Designing a minibinder for the KH domain of Arabidopsis uS3c

One lysine stands out at this site. It sits on a strand of the target, where the starting binder pairs with its backbone, leans hydrophobic side chains against it and meets its charge with a glutamate. Nearby lies a patch rich in isoleucine and leucine.

The target is the KH type-2 domain of small ribosomal subunit protein uS3c from Arabidopsis thaliana: VQKNIRISSGMEGIARIEIQKRIDLIQIIIYMGFPKLLIEDKPRRVEELQMNVQKELNCVNRKLNIAITRIS

The starting design is a 73-residue minibinder: DDFDLVLERDASGRARLRARDRDTGIEVEAEFASARERGRLMRKVRAAGFSPENERLIRVAARMFEVLIELLN

Folding the sequences together gives this model.
């Protein structure tokens, strides 16, 4: 009897978050291997996360950009 | 006014956070693996002397990282 073993690429989750705060802008960039797994499968959770971040940061004087992008 | 924050996941799955306020020169680097370690992270951040706004960004980044990992597992 043989067992089939699937080996993940190792880049399926979140690899890196960058935040840059400047005078008029807070930029958040999320790098992940398969962003579609999050954006397409859990769009309400992504929207909820963005709303909670905006509320917690209280960005009345700055724009807030949140981007999710693929590694490499 | 210039604050940079990077949170990375290494090959072992541990997170490393690095924060730098270019106006004051304050920096912190810390590792954590779970939500339980977030309290230790924030104590280190508070001791470093970041502004309240920058502390908030660090806390948000750590929480965001935890939430996103949970959503993908």
């Amino acid at each position: 009897v043989q067992k089939n073993i699937r080996i993940s690429s190792g880049m399926e989750g979140i690899a890196r978050i960058e935040i840059q705060k400047r005078i008029d802008l807070i930029q958040i960039i999320i790098y992940m291997g398969f962003p579609k797994l999050l954006i397409e499968d859990k769009p309400r959770r992504v929207e909820e996360l963005q709303m909670n971040v905006q509320k917690e940061l209280n960005c009345v004087n700055r724009k807030l950009n949140i981007a999710i992008t693929r590694i490499s | 006014d210039d604050f940079d924050l990077v949170l990375e996941r290494d090959a072992s799955g541990r997170a490393r956070l690095r924060a730098r306020d270019r106006d004051t020169g304050i920096e912190v680097e810390a590792e954590f693996a779970s939500a339980r370690e977030r309290g230790r992270l924030m104590r280190k951040v508070r001791a470093a002397g970041f502004s309240p706004e920058n502390e908030r960004l660090i806390r948000v980044a750590a929480r965001m990282f935890e939430v996103l990992i949970e959503l993908l597992n």

The binder's first strand runs alongside target residues A15 to K21, while its second helix covers the hydrophobic patch. All structures and effects described here are a structural model's predictions, plausible but untested by experiment. Each step makes substitutions in the best binder so far, called the reference.

Step 1. L71->I changes a leucine near the end of the binder's second helix that touches target L38, K42 and R45. Predicted binding is essentially unchanged, and the reference stays. Isoleucine keeps K42 and R45 but loses L38, apparently a tolerable difference between similar hydrophobic shapes.

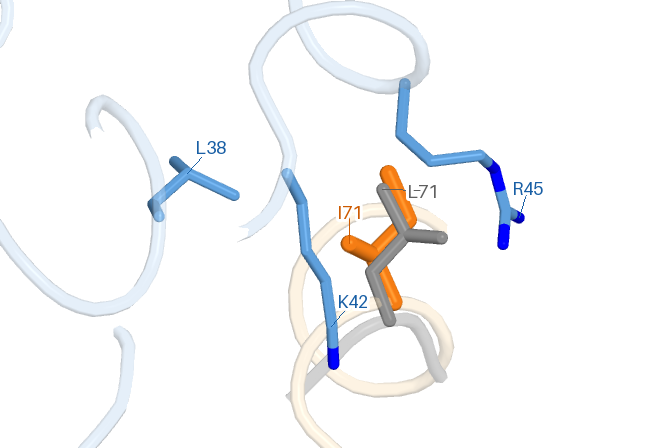
L71->I beside target L38, K42 and R45, with the old side chain gray, the new one orange and target residues blue. Each close-up shows one of several predicted models, with close polar atoms joined by dashes; some don't hold up in repeat predictions, and the text doesn't count them.

Step 2. L71->I returns together with F65->Y, at a helix phenylalanine resting on target I14 and I17. The modelled interface improves, and both substitutions enter the reference. Y65 touches I14, and I71 reaches target L38, K42 and R45. Since L71->I alone was neutral, the tyrosine is the likelier cause, though the contacts do not show why.

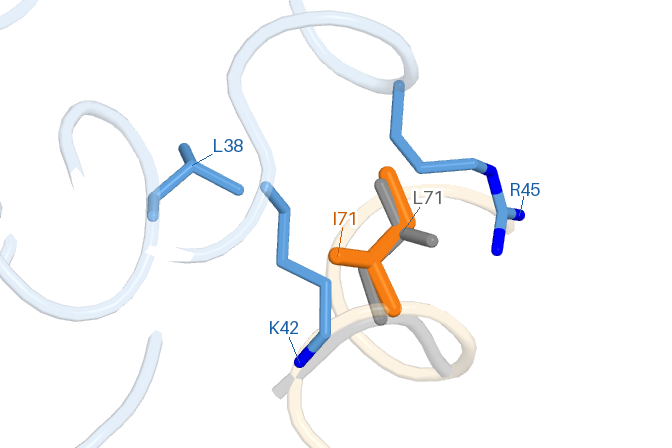
L71->I in the double substitution, with target L38, K42 and R45.

Step 3. D4->H replaces a strand aspartate that forms a salt bridge with target R22. The modelled interface holds level, so D4 stays. Histidine lies against target Q20 instead, suggesting that the bridge is dispensable or that new contacts offset its loss.

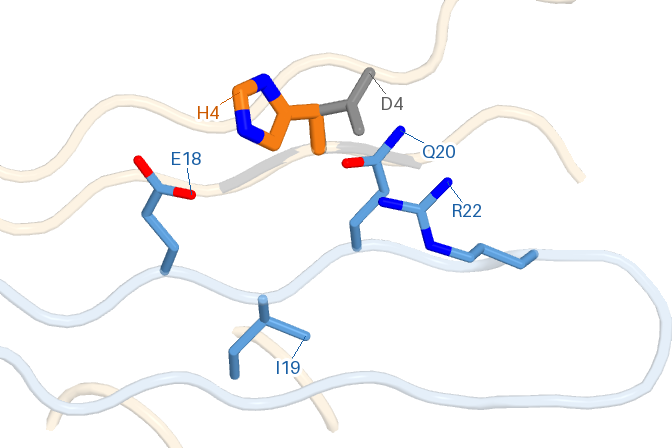
D4->H with target E18, I19, Q20 and R22.

Step 4. A61->Y enlarges a helix alanine that only grazes target I17 and I19, while I71->N alters the contact with target L38, K42 and R45. The pair is predicted to weaken binding greatly and is dropped. Y61 meets both isoleucines and hydrogen-bonds to the I17 backbone; N71 has only a backbone hydrogen bond to R45. Lost hydrophobic contact at 71, crowding at 61, or both could be responsible.

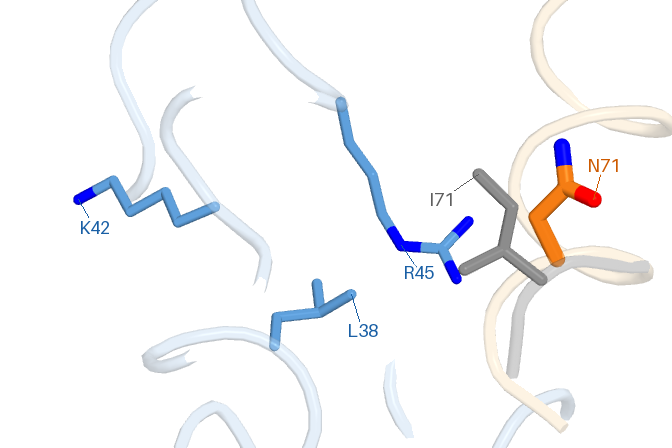
I71->N with target L38, K42 and R45.

Step 5. D4->V removes the acid paired with target R22, and I71->E puts one beside target L38, K42 and R45. The modelled interface deteriorates, and neither is kept. V4 merely brushes target I19 and Q20, while E71 forms salt bridges with K42 and R45 but leaves L38. Given step 3, suspicion falls on the glutamate, whose charge pairs may not repay the lost hydrophobic contact.

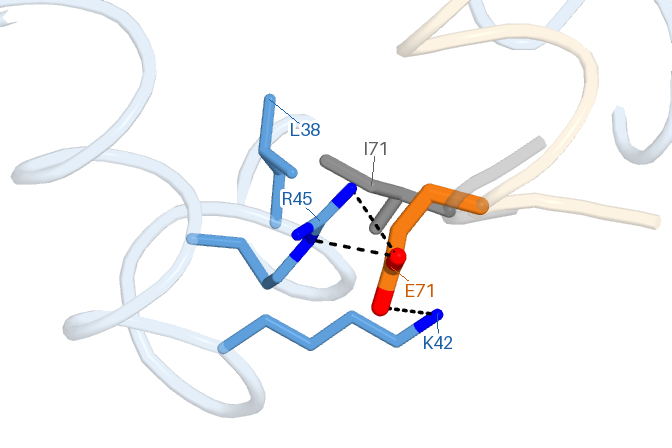
I71->E with target L38, K42 and R45.

Step 6. N54->E swaps out a helix asparagine hydrogen-bonded to target K21. Predicted binding hardly moves, leaving the reference as it is. Despite its complementary charge, E54 finds no lasting partner, and binder E53 loses its salt bridge to K21. New contacts at the binder's N-terminus may compensate.

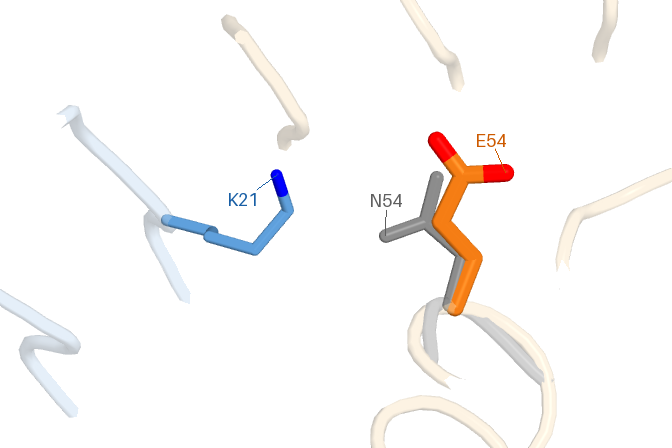
N54->E with target K21.

Step 7. D1->S replaces the terminal aspartate, salt-bridged to target K21 and R62, and L57->I reshapes a helix residue touching target K21, I26 and L57. Together they are predicted to strengthen binding, giving a new reference. S1 makes a backbone hydrogen bond to K21, and I57 sits against target I19 and K21. Isoleucine's branching may fit the target strand better, but the two effects cannot be separated.

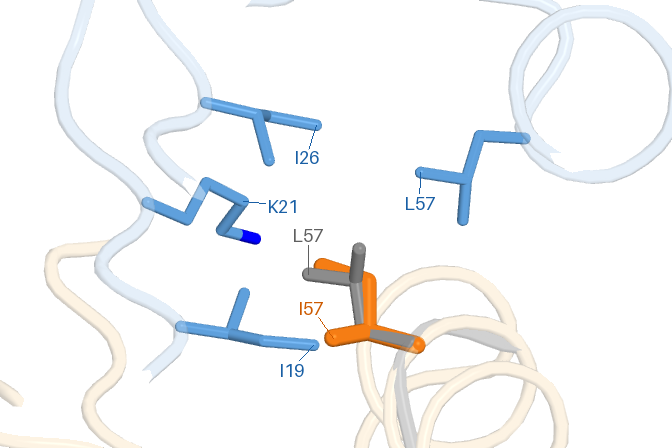
Binder L57->I with target I19, K21, I26 and L57.

Step 8. L7->V shortens a strand residue whose backbone pairs with target I17, and E55->R reverses a helix charge with no regular target partner. The model shows no appreciable change in binding, and both are set aside. V7 preserves the pairing and R55 remains unengaged, which probably explains the indifference.

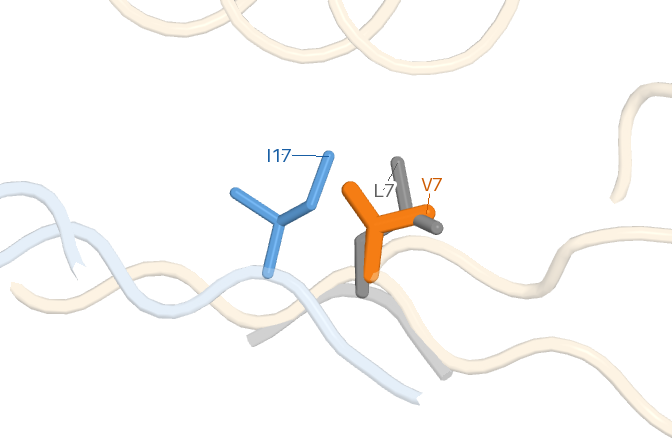
L7->V with target I17.

Step 9. I71->L restores the original residue where isoleucine touches target L38, K42 and R45. Binding is predicted to stay about the same, so I71 remains. Leucine meets the same neighbors and adds a backbone hydrogen bond to K42. The two isomers look interchangeable, which supports crediting Y65 in step 2.

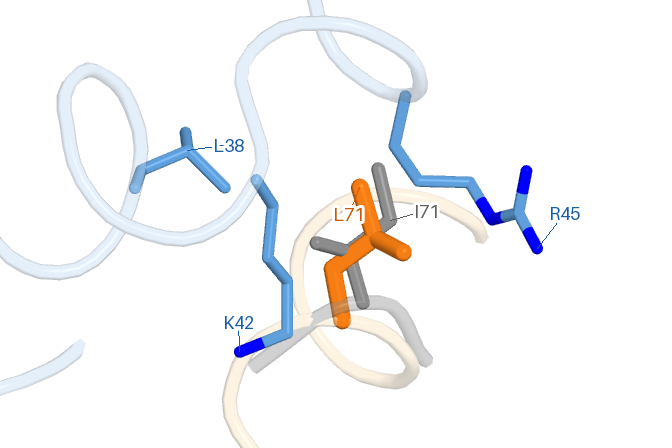
I71->L with target L38, K42 and R45.

Step 10. L5->F enlarges a strand leucine that meets target I19 through both backbone pairing and side-chain contact. The substitution is predicted to improve binding slightly and joins the reference. F5 keeps both interactions, and binder M64 regains contact with target I17. The broader ring may cover the hydrophobic surface a little better.

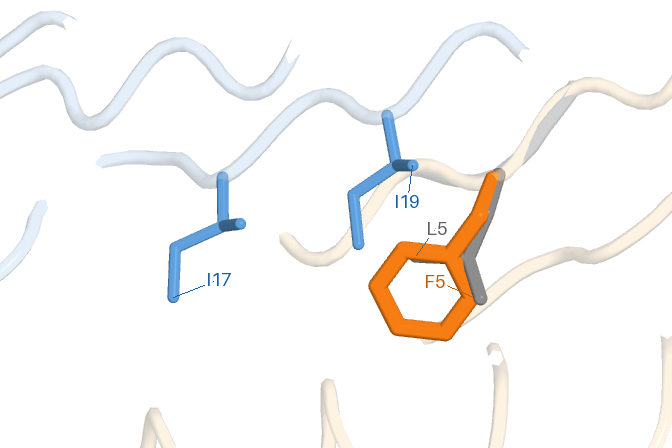
L5->F with target I17 and I19.

Step 11. R22->E reverses the charge of a binder loop arginine lying near the target's own R22. The modelled interface is no better or worse, and the reference stands. The like-charge pairing disappears, but E22 makes no stable target contact. Any repulsion was perhaps weak to begin with.

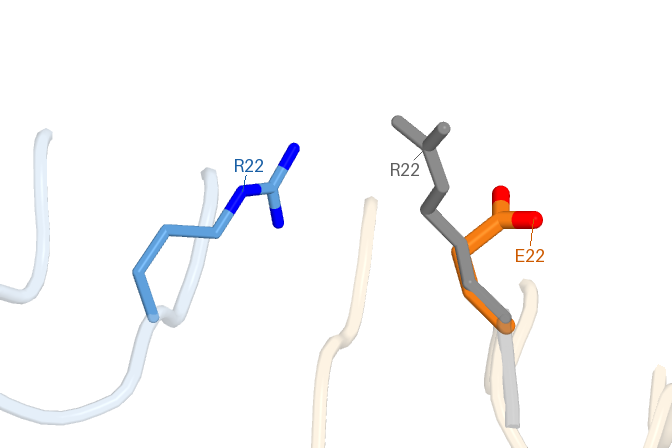
Binder R22->E with target R22.

Step 12. F5->D replaces the ring lying on target I19, and I71->E again changes the neighbor of target L38, K42 and R45. This combination is predicted to impair binding severely and is discarded. D5 retains only its backbone pairing, while E71 again trades L38 for salt bridges. The drop is larger than in step 5, hinting that a charge beside I19 adds its own cost, although the backgrounds differ.

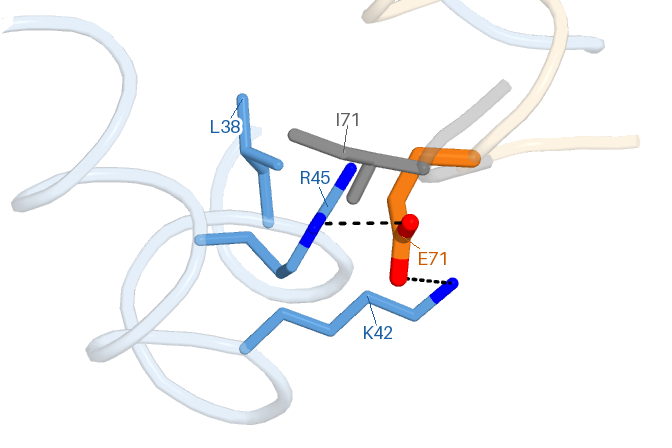
I71->E, made alongside F5->D, with target L38, K42 and R45.

Step 13. D2->Y changes a loop aspartate resting against target R22. The effect on predicted binding is negligible, so D2 stays. Tyrosine keeps that contact and adds a hydrogen bond, but binder F3 loses its backbone bond to the same arginine, possibly cancelling any gain.

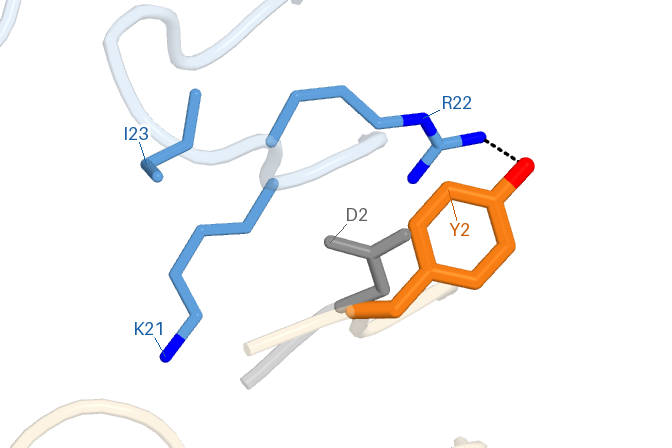
D2->Y with target K21, R22 and I23.

Step 14. D4->E lengthens the acid that pairs with target R22. Modelled binding is much the same, and the substitution is not kept. E4 loses the salt bridge and only skims target I19 and Q20, again suggesting that this charge pair contributes little.

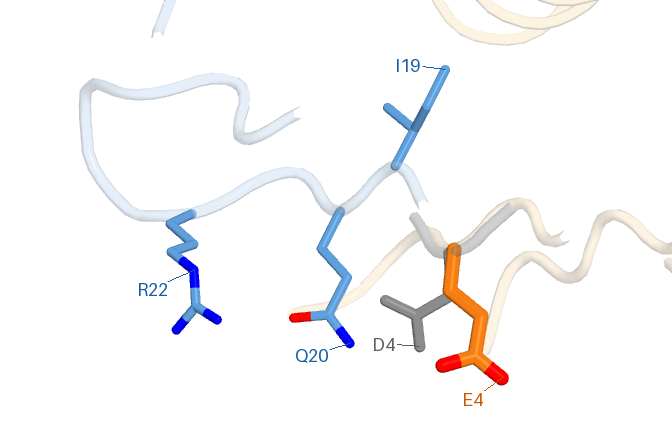
D4->E with target I19, Q20 and R22.

Step 15. S1->H and D2->F put rings at the N-terminus, where serine's backbone bonds to target K21 and aspartate touches target R22. The modelled interface deteriorates, so the reference is retained. H1 lies against target Q20 and R22, and F2 pairs its backbone with K21, while binder F3 and D4 lose their bonds to that arginine. The added bulk may force a less favorable arrangement, but neither substitution can be blamed alone.

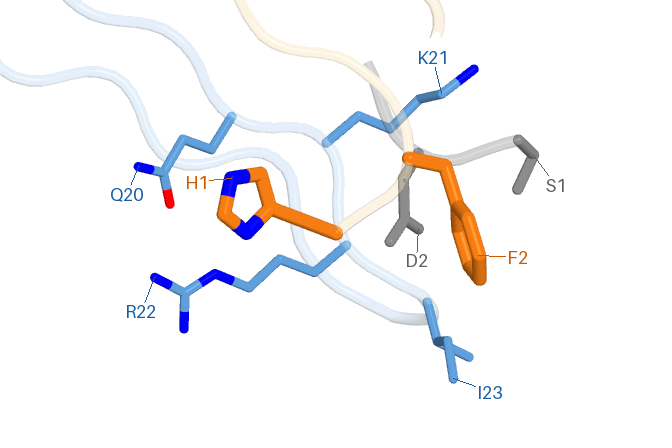
S1->H and D2->F, with the old binder laid onto the new pose, beside target Q20, K21, R22 and I23.

The best design is the reference from step 10, carrying D1->S, L5->F, L57->I, F65->Y and L71->I. It is predicted to bind far better than the start, and its interface is modelled with confidence.

Its sequence is: SDFDFVLERDASGRARLRARDRDTGIEVEAEFASARERGRLMRKVRAAGFSPENERIIRVAARMYEVLIEILN

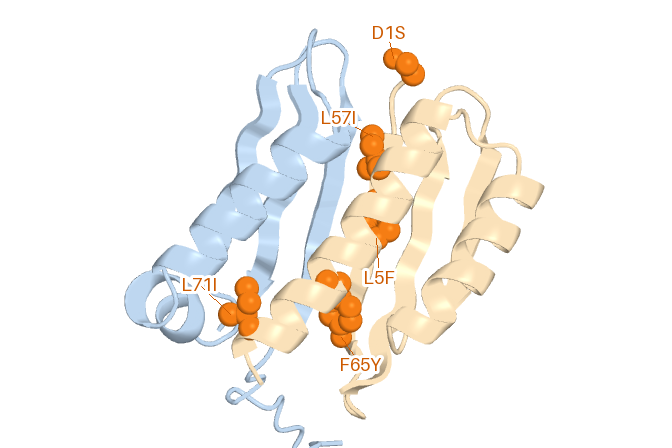
The final complex, with the target pale blue, the binder pale orange and side chains that differ from the start as orange spheres.

For this target, the predictions favor a paired strand beside a hydrophobic helix face. Binder positions 3, 5, 7 and 9 pair through their backbones with target K21, I19, I17 and A15. Position 5 suits a large hydrophobic side chain, with phenylalanine slightly ahead of leucine. On the helix, binder I57, V60, M64, V67, L68 and L72 cover the nonpolar patch, tyrosine appears preferable at 65 beside target I14, and either leucine or isoleucine serves at 71.

Around that core, binder E8, E53 and R63 meet opposite charges on target R16, K21 and E56, but the single changes to polar residues at 2, 4, 22 and 54 bring no predicted gain. The predictions argue against polar or acidic residues at 71, an acid at 5, a large ring at 61 and paired rings at the N-terminus, although all of these warnings come from double substitutions. Above all, they favor keeping hydrophobic coverage over exchanging it for salt bridges.